The target is a DUF1488 family protein from Sphingomonas guangdongensis, or possibly one domain of it, with this sequence: MGENRLTIDPTSVFDNSDERQVEFSGAIDGEPQRFAVRYSVLEALTGTPPNGQAVDAFTVSQHAVTRAALSALVRDTTGDLVVISENDLEQLAASDEGPHAGPQRDGFPKNAADADLSAHPS

The starting design is an 89-residue minibinder: SISAQIAAGHYIINARVQEIEAEYPNIPLADIDAVHDRMDAMSVKALREVYELAAQGASYEELEKIAEENYKNLQKIVDEFEEKVKAAQ

Structure prediction before any mutation:
């Protein structure tokens, strides 16, 4: 697996509230790629809805977002804009299993309604 | 806003990690992932606390203290990371 790391261009980050996502550009091996992370992903990562401060939520979750972006890119290799979904968080959690990965991984559900992500697969 | 202060502090400390990675190119990926996971967890906790206390009517000074403490905690996390990296050389 080696050095599959995404470098985000911090000047590219913006909140597209009409689409309910944060959009950004990153480079993988010097090749530019545009991404979008859905608000629902940011909510899953932070435990709170972005509520008008989605770029702040992105910033504090940036490492998880960049790793999920790599998962999304593998899943969708044809798009000009790669959209990071909650399924990409699931893929990230499966591949990054540590001895003590934290309590939110117990049984897969990640929020107060625990089954909502599985009940709302979009 | 206080959430912007938390995010700005997090961004500043992320830049320190990037500088350390550039200086020491052979850091195990697991150590890089761990420091970022610790930082993200800390800042997410601070952000949630700010939102919860703001909803309860906490003062700006109380919320600002959370952001300041988070910044100090992030610095300690990266200080420890840097010491580990240097010791491994």
């Amino acid at each position: 697996m080696g050095e599959n790391r995404l470098t985000i261009d911090p000047t590219s980050v913006f909140d597209n509230s009409d689409e309910r996502q944060v959009e950004f550009s990153g480079a993988i091996d010097g090749e530019p790629q545009r991404f979008a992370v859905r608000y629902s992903v940011l909510e899953a990562l932070t435990g709170t809805p972005p509520n008008g401060q989605a770029v702040d939520a992105f910033t504090v979750s940036q490492h998880a977002v960049t790793r999920a972006a790599l998962s999304a890119l593998v899943r969708d290799t044809t798009g000009d804009l790669v959209v990071i979904s909650e399924n990409d968080l699931e893929q990230l959690a499966a591949s990054d299993e540590g001895p003590h990965a934290g309590p939110q991984r117990d049984g897969f559900p990640k929020n107060a309604a625990d089954a909502d992500l599985s009940a709302h697969p979009s | 806003s206080i959430s912007a202060q938390i995010a700005a502090g997090h961004y500043i400390i992320n830049a320190r990690v990037q500088e350390i990675e550039a200086e020491y190119p052979n850091i195990p990926l697991a150590d890089i992932d761990a420091v970022h996971d610790r930082m993200d967890a800390m800042s997410v906790k601070a952000l949630r606390e700010v939102y919860e206390l703001a909803a309860q009517g906490a003062s700006y000074e109380e919320l600002e203290k959370i952001a300041e403490e988070n910044y100090k905690n992030l610095q300690k996390i990266v200080d420890e990371f840097e010491e580990k990296v240097k010791a491994a050389q």

Nothing here comes from measurement; every structure and every effect on binding is predicted.

The binder meets the target with two helices. On the first, S3, A4 and A7 gather around target D56, while H10 rests against target V60. On the second, D33 and H36 meet target H63, D40 and S43 lie beside target S61 and V60, and V44, R48 and Y51 cover target T46 and T48. Each round mutates the parent sequence, meaning the best binder so far, and is judged against it.

Is the E21W/L47I variant predicted to bind the target more strongly? No, it appears to bind far more weakly, and no reliable pose emerges. Tryptophan gives up the salt bridge between binder E21 and target R5. On the second helix, L47 only grazes target V60, and isoleucine branches closer to the backbone, which suits a helix less well. Either mutation could be responsible.

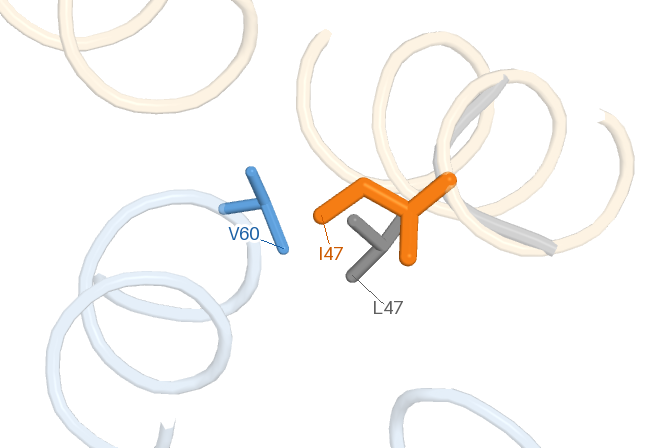
L47I near target V60, with the variant laid onto the parent's pose, the old side chain gray, the new one orange and target residues blue. Each close-up shows one of several predicted models, with close polar atoms joined by dashes; some don't hold up in repeat predictions, and the text doesn't count them.

Would you expect S3N/I6Q to be a gain, a loss or neutral for binding? A large predicted loss, with no dependable placement on the target. In the parent, S3 hydrogen-bonds to target Q53 and D56, and I6 lightly brushes target V60. The pair lengthens a hydrogen-bonding side chain and makes a hydrophobic one polar, and this round cannot separate the two effects.

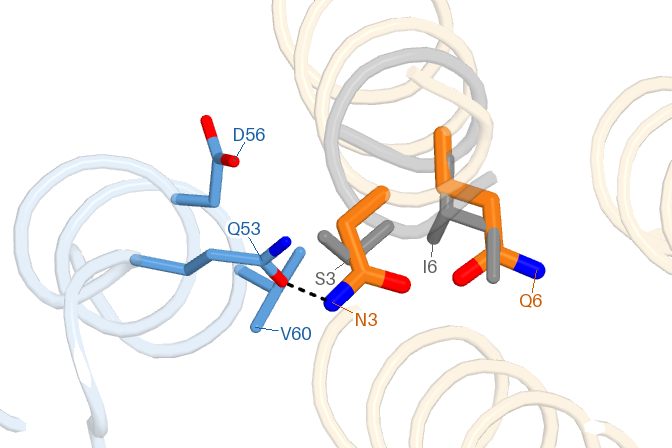
S3N and I6Q with target Q53, D56 and V60.

Should L29Y/R48M raise or lower predicted binding? Lower it, most likely. The binder shifts, and its new Y29 reaches target R5, where leucine only skimmed G2. However, binder R48 lay against target T46 and T48, and methionine keeps just a faint touch on T46. Losing that coverage may outweigh what the tyrosine adds.

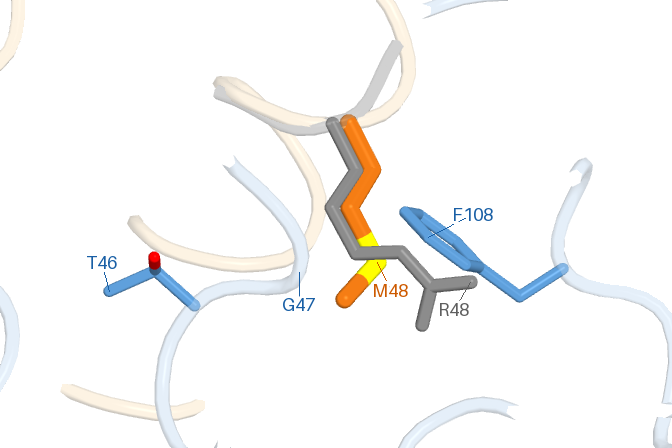
R48M with target T46, G47 and F108, the old binder laid onto the new pose.

Does the S1H variant retain less predicted affinity than the parent sequence? No, it retains about the same. At the binder's tip, serine grazes target Q53 and D56, and histidine grazes only Q53. As the pose adjusts, binder S3 loses its hydrogen bond to target Q53, while R48 gains one to the backbone of target T46 and L29 meets target E3. These changes may offset each other, and the parent is kept.

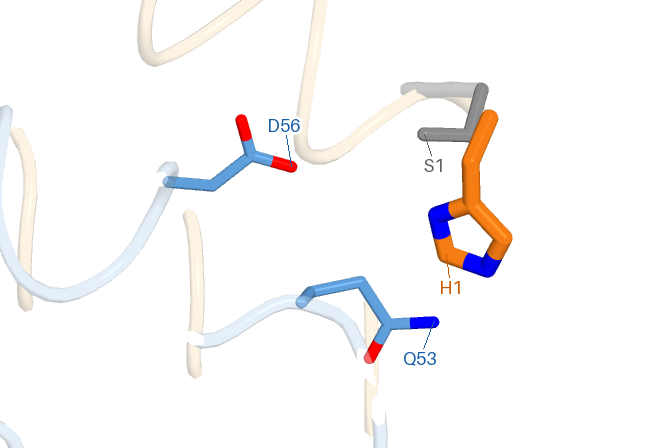
S1H beside target Q53 and D56.

Is the binder expected to bind better with D33F? No, worse, and its position becomes uncertain. D33, on the second helix, hydrogen-bonds to target H63. Phenylalanine cannot make that bond and needs much more room, so this single mutation suggests that the site prefers a compact polar partner.

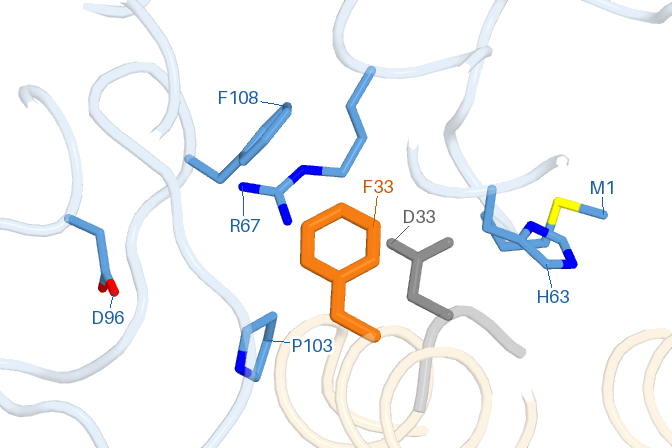
D33F with nearby target residues including H63, R67 and F108.

Were the binder to carry D40E, how would it fare? Likely better than the parent, by prediction. Aspartate contacts only target S61. Glutamate, longer by a methylene, lies along target V60, S61 and H63 and hydrogen-bonds to the backbone of Q62, H63 and A64. The extra reach probably brings its carboxylate to backbone NH groups, which are good partners for a negative charge.

In the shifted pose, binder D37 also forms a salt bridge with target R67, while S3 loses its bond to target Q53. D40E joins the parent sequence.

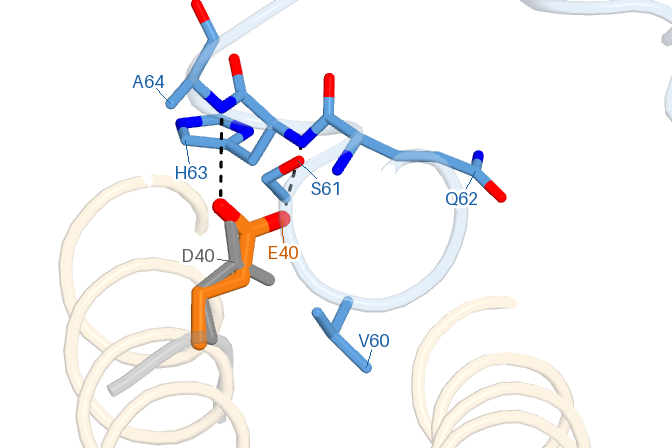
D40E beside the target stretch from V60 to A64.

Is the S3N/Y51F variant predicted to bind more strongly? Yes, it appears to. Binder S3 was hydrogen-bonding to target D56; asparagine bonds to Q53 instead and rests against both. On the second helix, dropping the tyrosine hydroxyl leaves a ring that contacts target P49 as well as T48, a natural pairing of nonpolar surfaces.

Both mutations are carried forward, though neither can claim the credit alone. Since S3N is acceptable here, suspicion for the earlier loss leans toward I6Q, although the parent has changed since then.

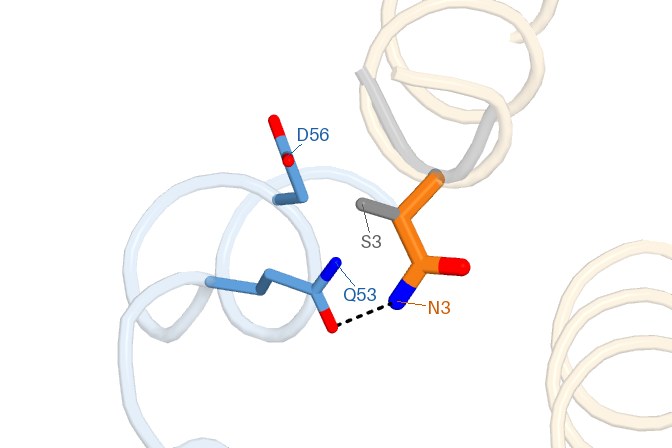
S3N with target Q53 and D56.

Is A7L/V44Y a gain, a loss or neutral? A large predicted loss, leaving no credible pose. Binder A7 sits against target D56 and T59, and V44 against target T46. Both replacements add bulk where the surfaces already meet, so one or both may hold the proteins apart.

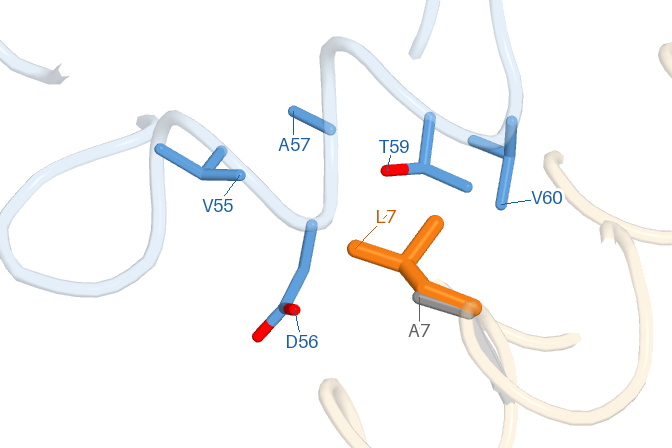
A7L near target D56, T59 and V60, with the variant laid onto the parent's pose.

Would S43E/L47I be expected to raise or lower binding? Lower it, most likely by a lot, and the binder finds no settled position. Its S43 touches target V60, and L47 now touches both T46 and V60. Glutamate would put a long, charged side chain beside a hydrophobic valine. L47I has now appeared in two large losses, but always with a companion, so its share remains unclear.

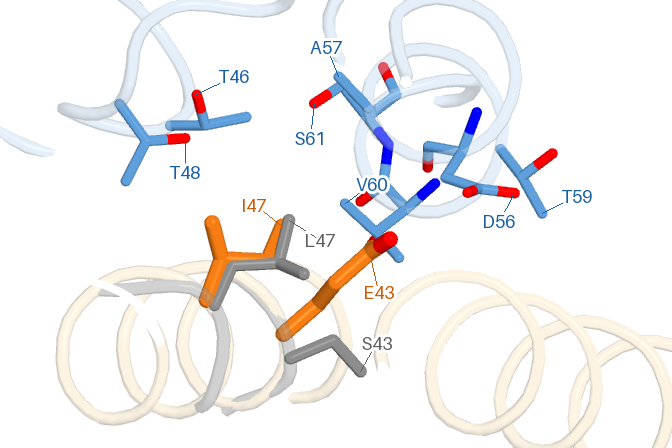
S43E and L47I near target T46 and V60, with the variant laid onto the parent's pose.

Does L29W leave the binder with less predicted affinity? No, about the same. Binder L29 has no consistent partner in this parent, whereas tryptophan reaches target G2 and R5 in a shifted pose. Contact with this end of the target chain seems to be worth little, and leucine stays.

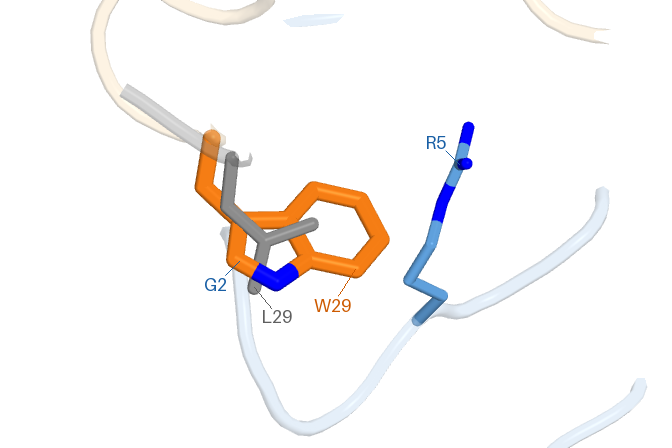
L29W beside target G2 and R5.

Is binding predicted to be better with A7N/D37N? No, far worse, with no trustworthy arrangement of the complex. Asparagine enlarges binder position 7 where it meets target D56 and T59. It also removes the charge from binder D37, which in this parent only grazes target H63 and R67. Crowding at position 7 would fit the A7L result too, but the lost charge may matter.

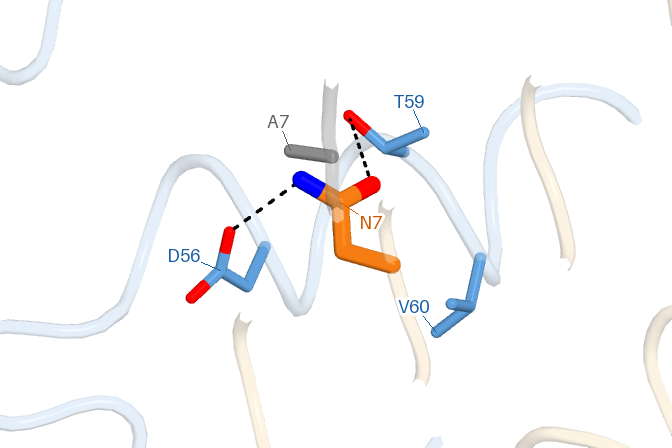
A7N with target D56, T59 and V60.

How would a binder carrying Y11Q/V44A be expected to fare? Likely better than the parent. On the first helix, Y11 only skims target P10 and T59, whereas glutamine settles against T59 and hydrogen-bonds to target Q62. On the second, alanine keeps the contact with target T46 using less bulk and favors helical structure. The pose shifts, and either the new bond or an easier fit could explain the gain. Both mutations enter the parent sequence.

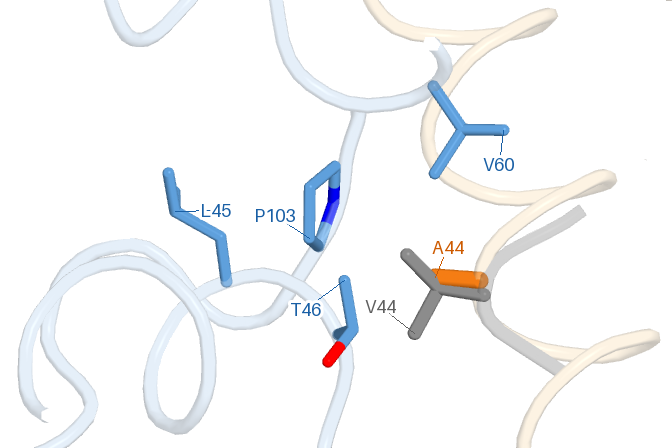
V44A with target L45, T46, V60 and P103.

Is the L29P/A44S variant predicted to bind more strongly? No, it appears comparable. Proline gives up the contact that binder L29 now makes with target G2, and serine touches target T46 as alanine does. Position 44 seems to accept either small residue. The parent is unchanged.

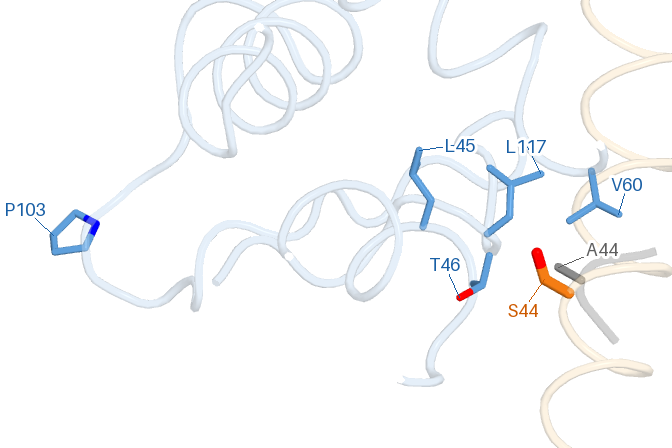
A44S with surrounding target residues including L45, T46 and V60.

Does Q11G/A41N count as a gain, a loss or neutral? Neutral, by prediction, so it is not adopted. Binder position 41 has no lasting target contact before or after. Glycine at position 11 loses both the contact with target T59 and the hydrogen bond to Q62. This cautions against crediting that bond for the earlier gain, in which shedding the tyrosine or shrinking V44 may have mattered more.

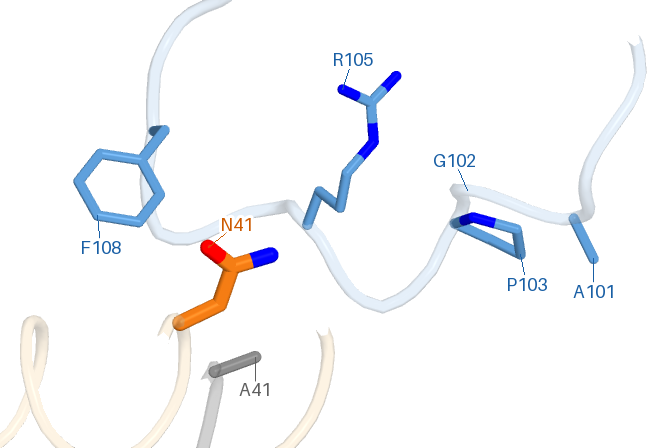
A41N with the nearby target residues G102, P103, R105 and F108.

Should E40G/R48N raise or lower binding? Lower it, the prediction says. Glycine loses all of binder E40's hydrogen bonds to the target backbone and merely brushes V60. At binder position 48, asparagine still touches target T48 but moves the backbone hydrogen bond from target T46 to G47. New contacts from binder D33 to target H63 and from L47 to target V60 do not make up the difference. Given the D40E result, losing the glutamate is the likelier cause.

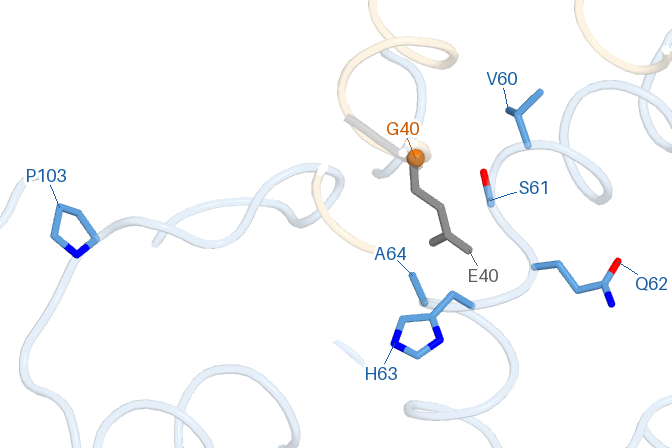
E40G beside target V60 through A64 and P103.

Does the L47M variant retain less predicted affinity? No, it retains about the same. Binder L47 rests on target T46, while the flexible methionine reaches D56, A57 and V60 in an adjusted pose. One hydrophobic side chain appears to stand in for another without advantage, and leucine remains.

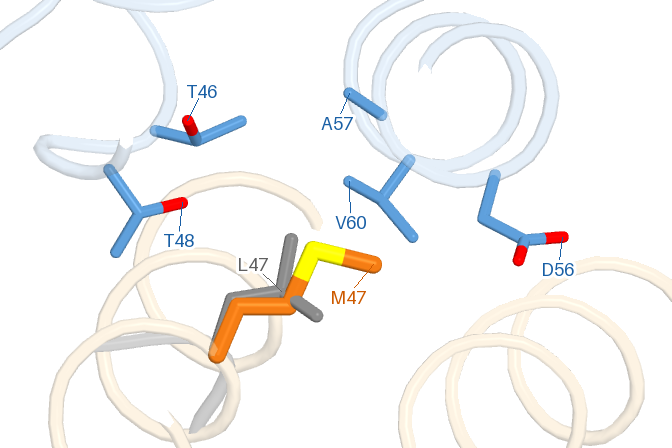
L47M with target T46, D56, A57 and V60, the old binder laid onto the new pose.

Is the binder predicted to bind better with L29E/F51R? No, about the same. Glutamate contacts target M1 and hydrogen-bonds to the backbone of G2, which leucine simply touched. Arginine covers target T48 and P49 as phenylalanine did, perhaps through the nonpolar stretch of its side chain, and binder R48 gains contact with target T46. A ring therefore seems optional at position 51, but neither mutation is kept.

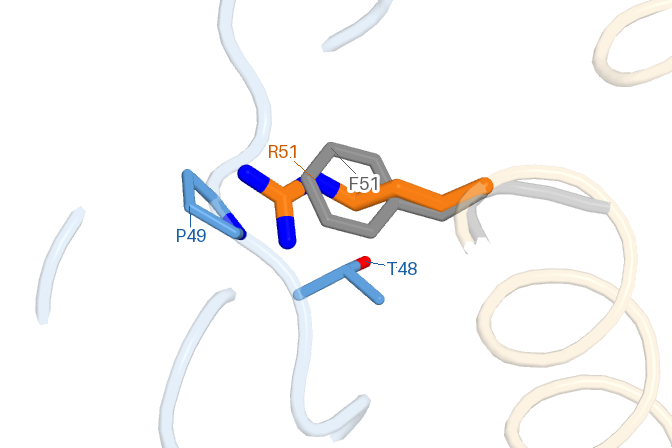
F51R with target T48 and P49, the old binder laid onto the new pose.

Were the binder to carry A7I/D37Y, how would it fare in prediction? Likely far worse than the parent. Isoleucine still meets target D56 and T59, but binder N3 loses its close fit against target Q53 and D56, and A4 loses its backbone hydrogen bond to D56. Tyrosine trades light contact with target H63 and R67 for F108.

The shifted pose adds a salt bridge from binder D33 to target R67 and brings L47 against target V60, yet these do not compensate. Extra bulk at position 7 plausibly pries the start of the first helix away, though D37Y may contribute.

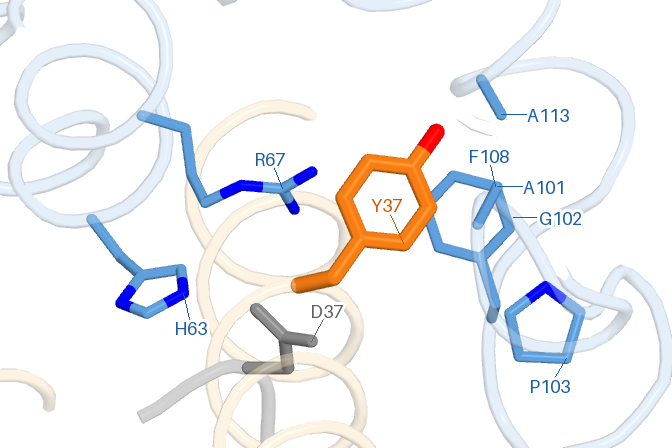
D37Y with target residues including H63, R67 and F108.

Is the N3Q variant predicted to bind more strongly? No, it appears comparable. The longer amide still lies against target Q53 and D56 but loses the hydrogen bond to Q53, which suggests that this bond is dispensable. Asparagine stays.

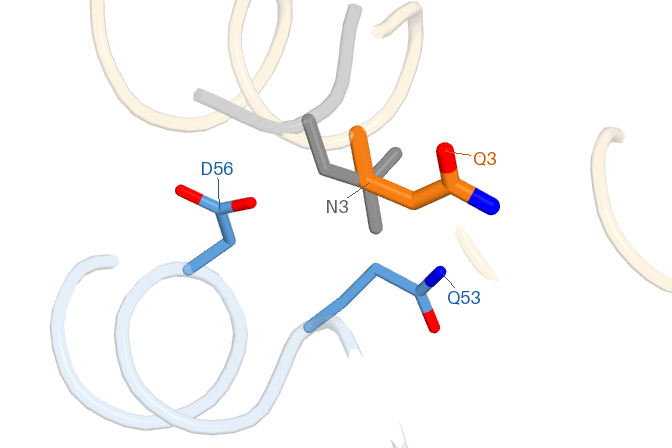
N3Q beside target Q53 and D56.

The best design overall carries S3N/Y11Q/D40E/V44A/Y51F. It has a confidently modelled interface and is predicted to bind far better than the starting design: SINAQIAAGHQIINARVQEIEAEYPNIPLADIDAVHDRMEAMSAKALREVFELAAQGASYEELEKIAEENYKNLQKIVDEFEEKVKAAQ

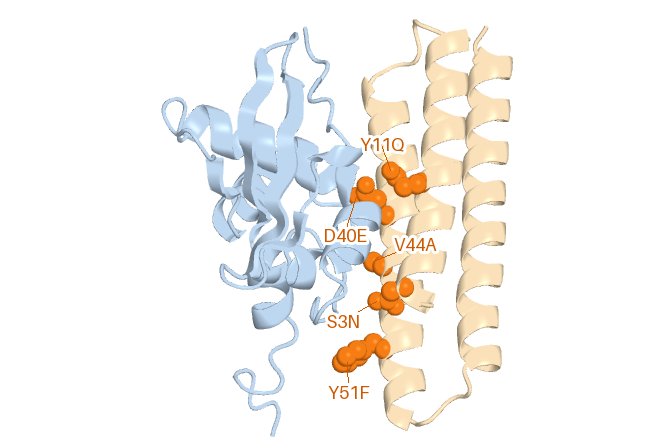
The whole final complex, with the target pale blue, the binder pale orange and side chains that differ from the start as orange spheres.

What, then, does this target want from a binder? The predictions most clearly favor glutamate at binder position 40, long enough to reach the backbone of target Q62, H63 and A64, supported by aspartate at 33 facing target H63. Along the first helix, they favor a modest polar residue at 3 near target Q53 and D56, a backbone bond from A4 to target D56, and alanine at 7. Binder H10 and S43 flank target V60, and H36 meets target H63.

Against the target stretch from T46 to P49, the predictions favor a small residue at binder position 44, leucine or methionine at 47, arginine at 48, and a side chain at 51 that covers target T48 and P49. Positions 1, 11, 29 and 41 appear more forgiving, and added contacts at 29 bring no predicted gain.

The predictions argue against phenylalanine at 33 and against removing the side chain at 40. They also discourage enlarging position 7, placing tyrosine at 44 or isoleucine at 47, and introducing I6Q, E21W or S43E, as well as replacing D37 or R48. Apart from D33F, all these warnings rest on paired mutations, so the blame remains shared.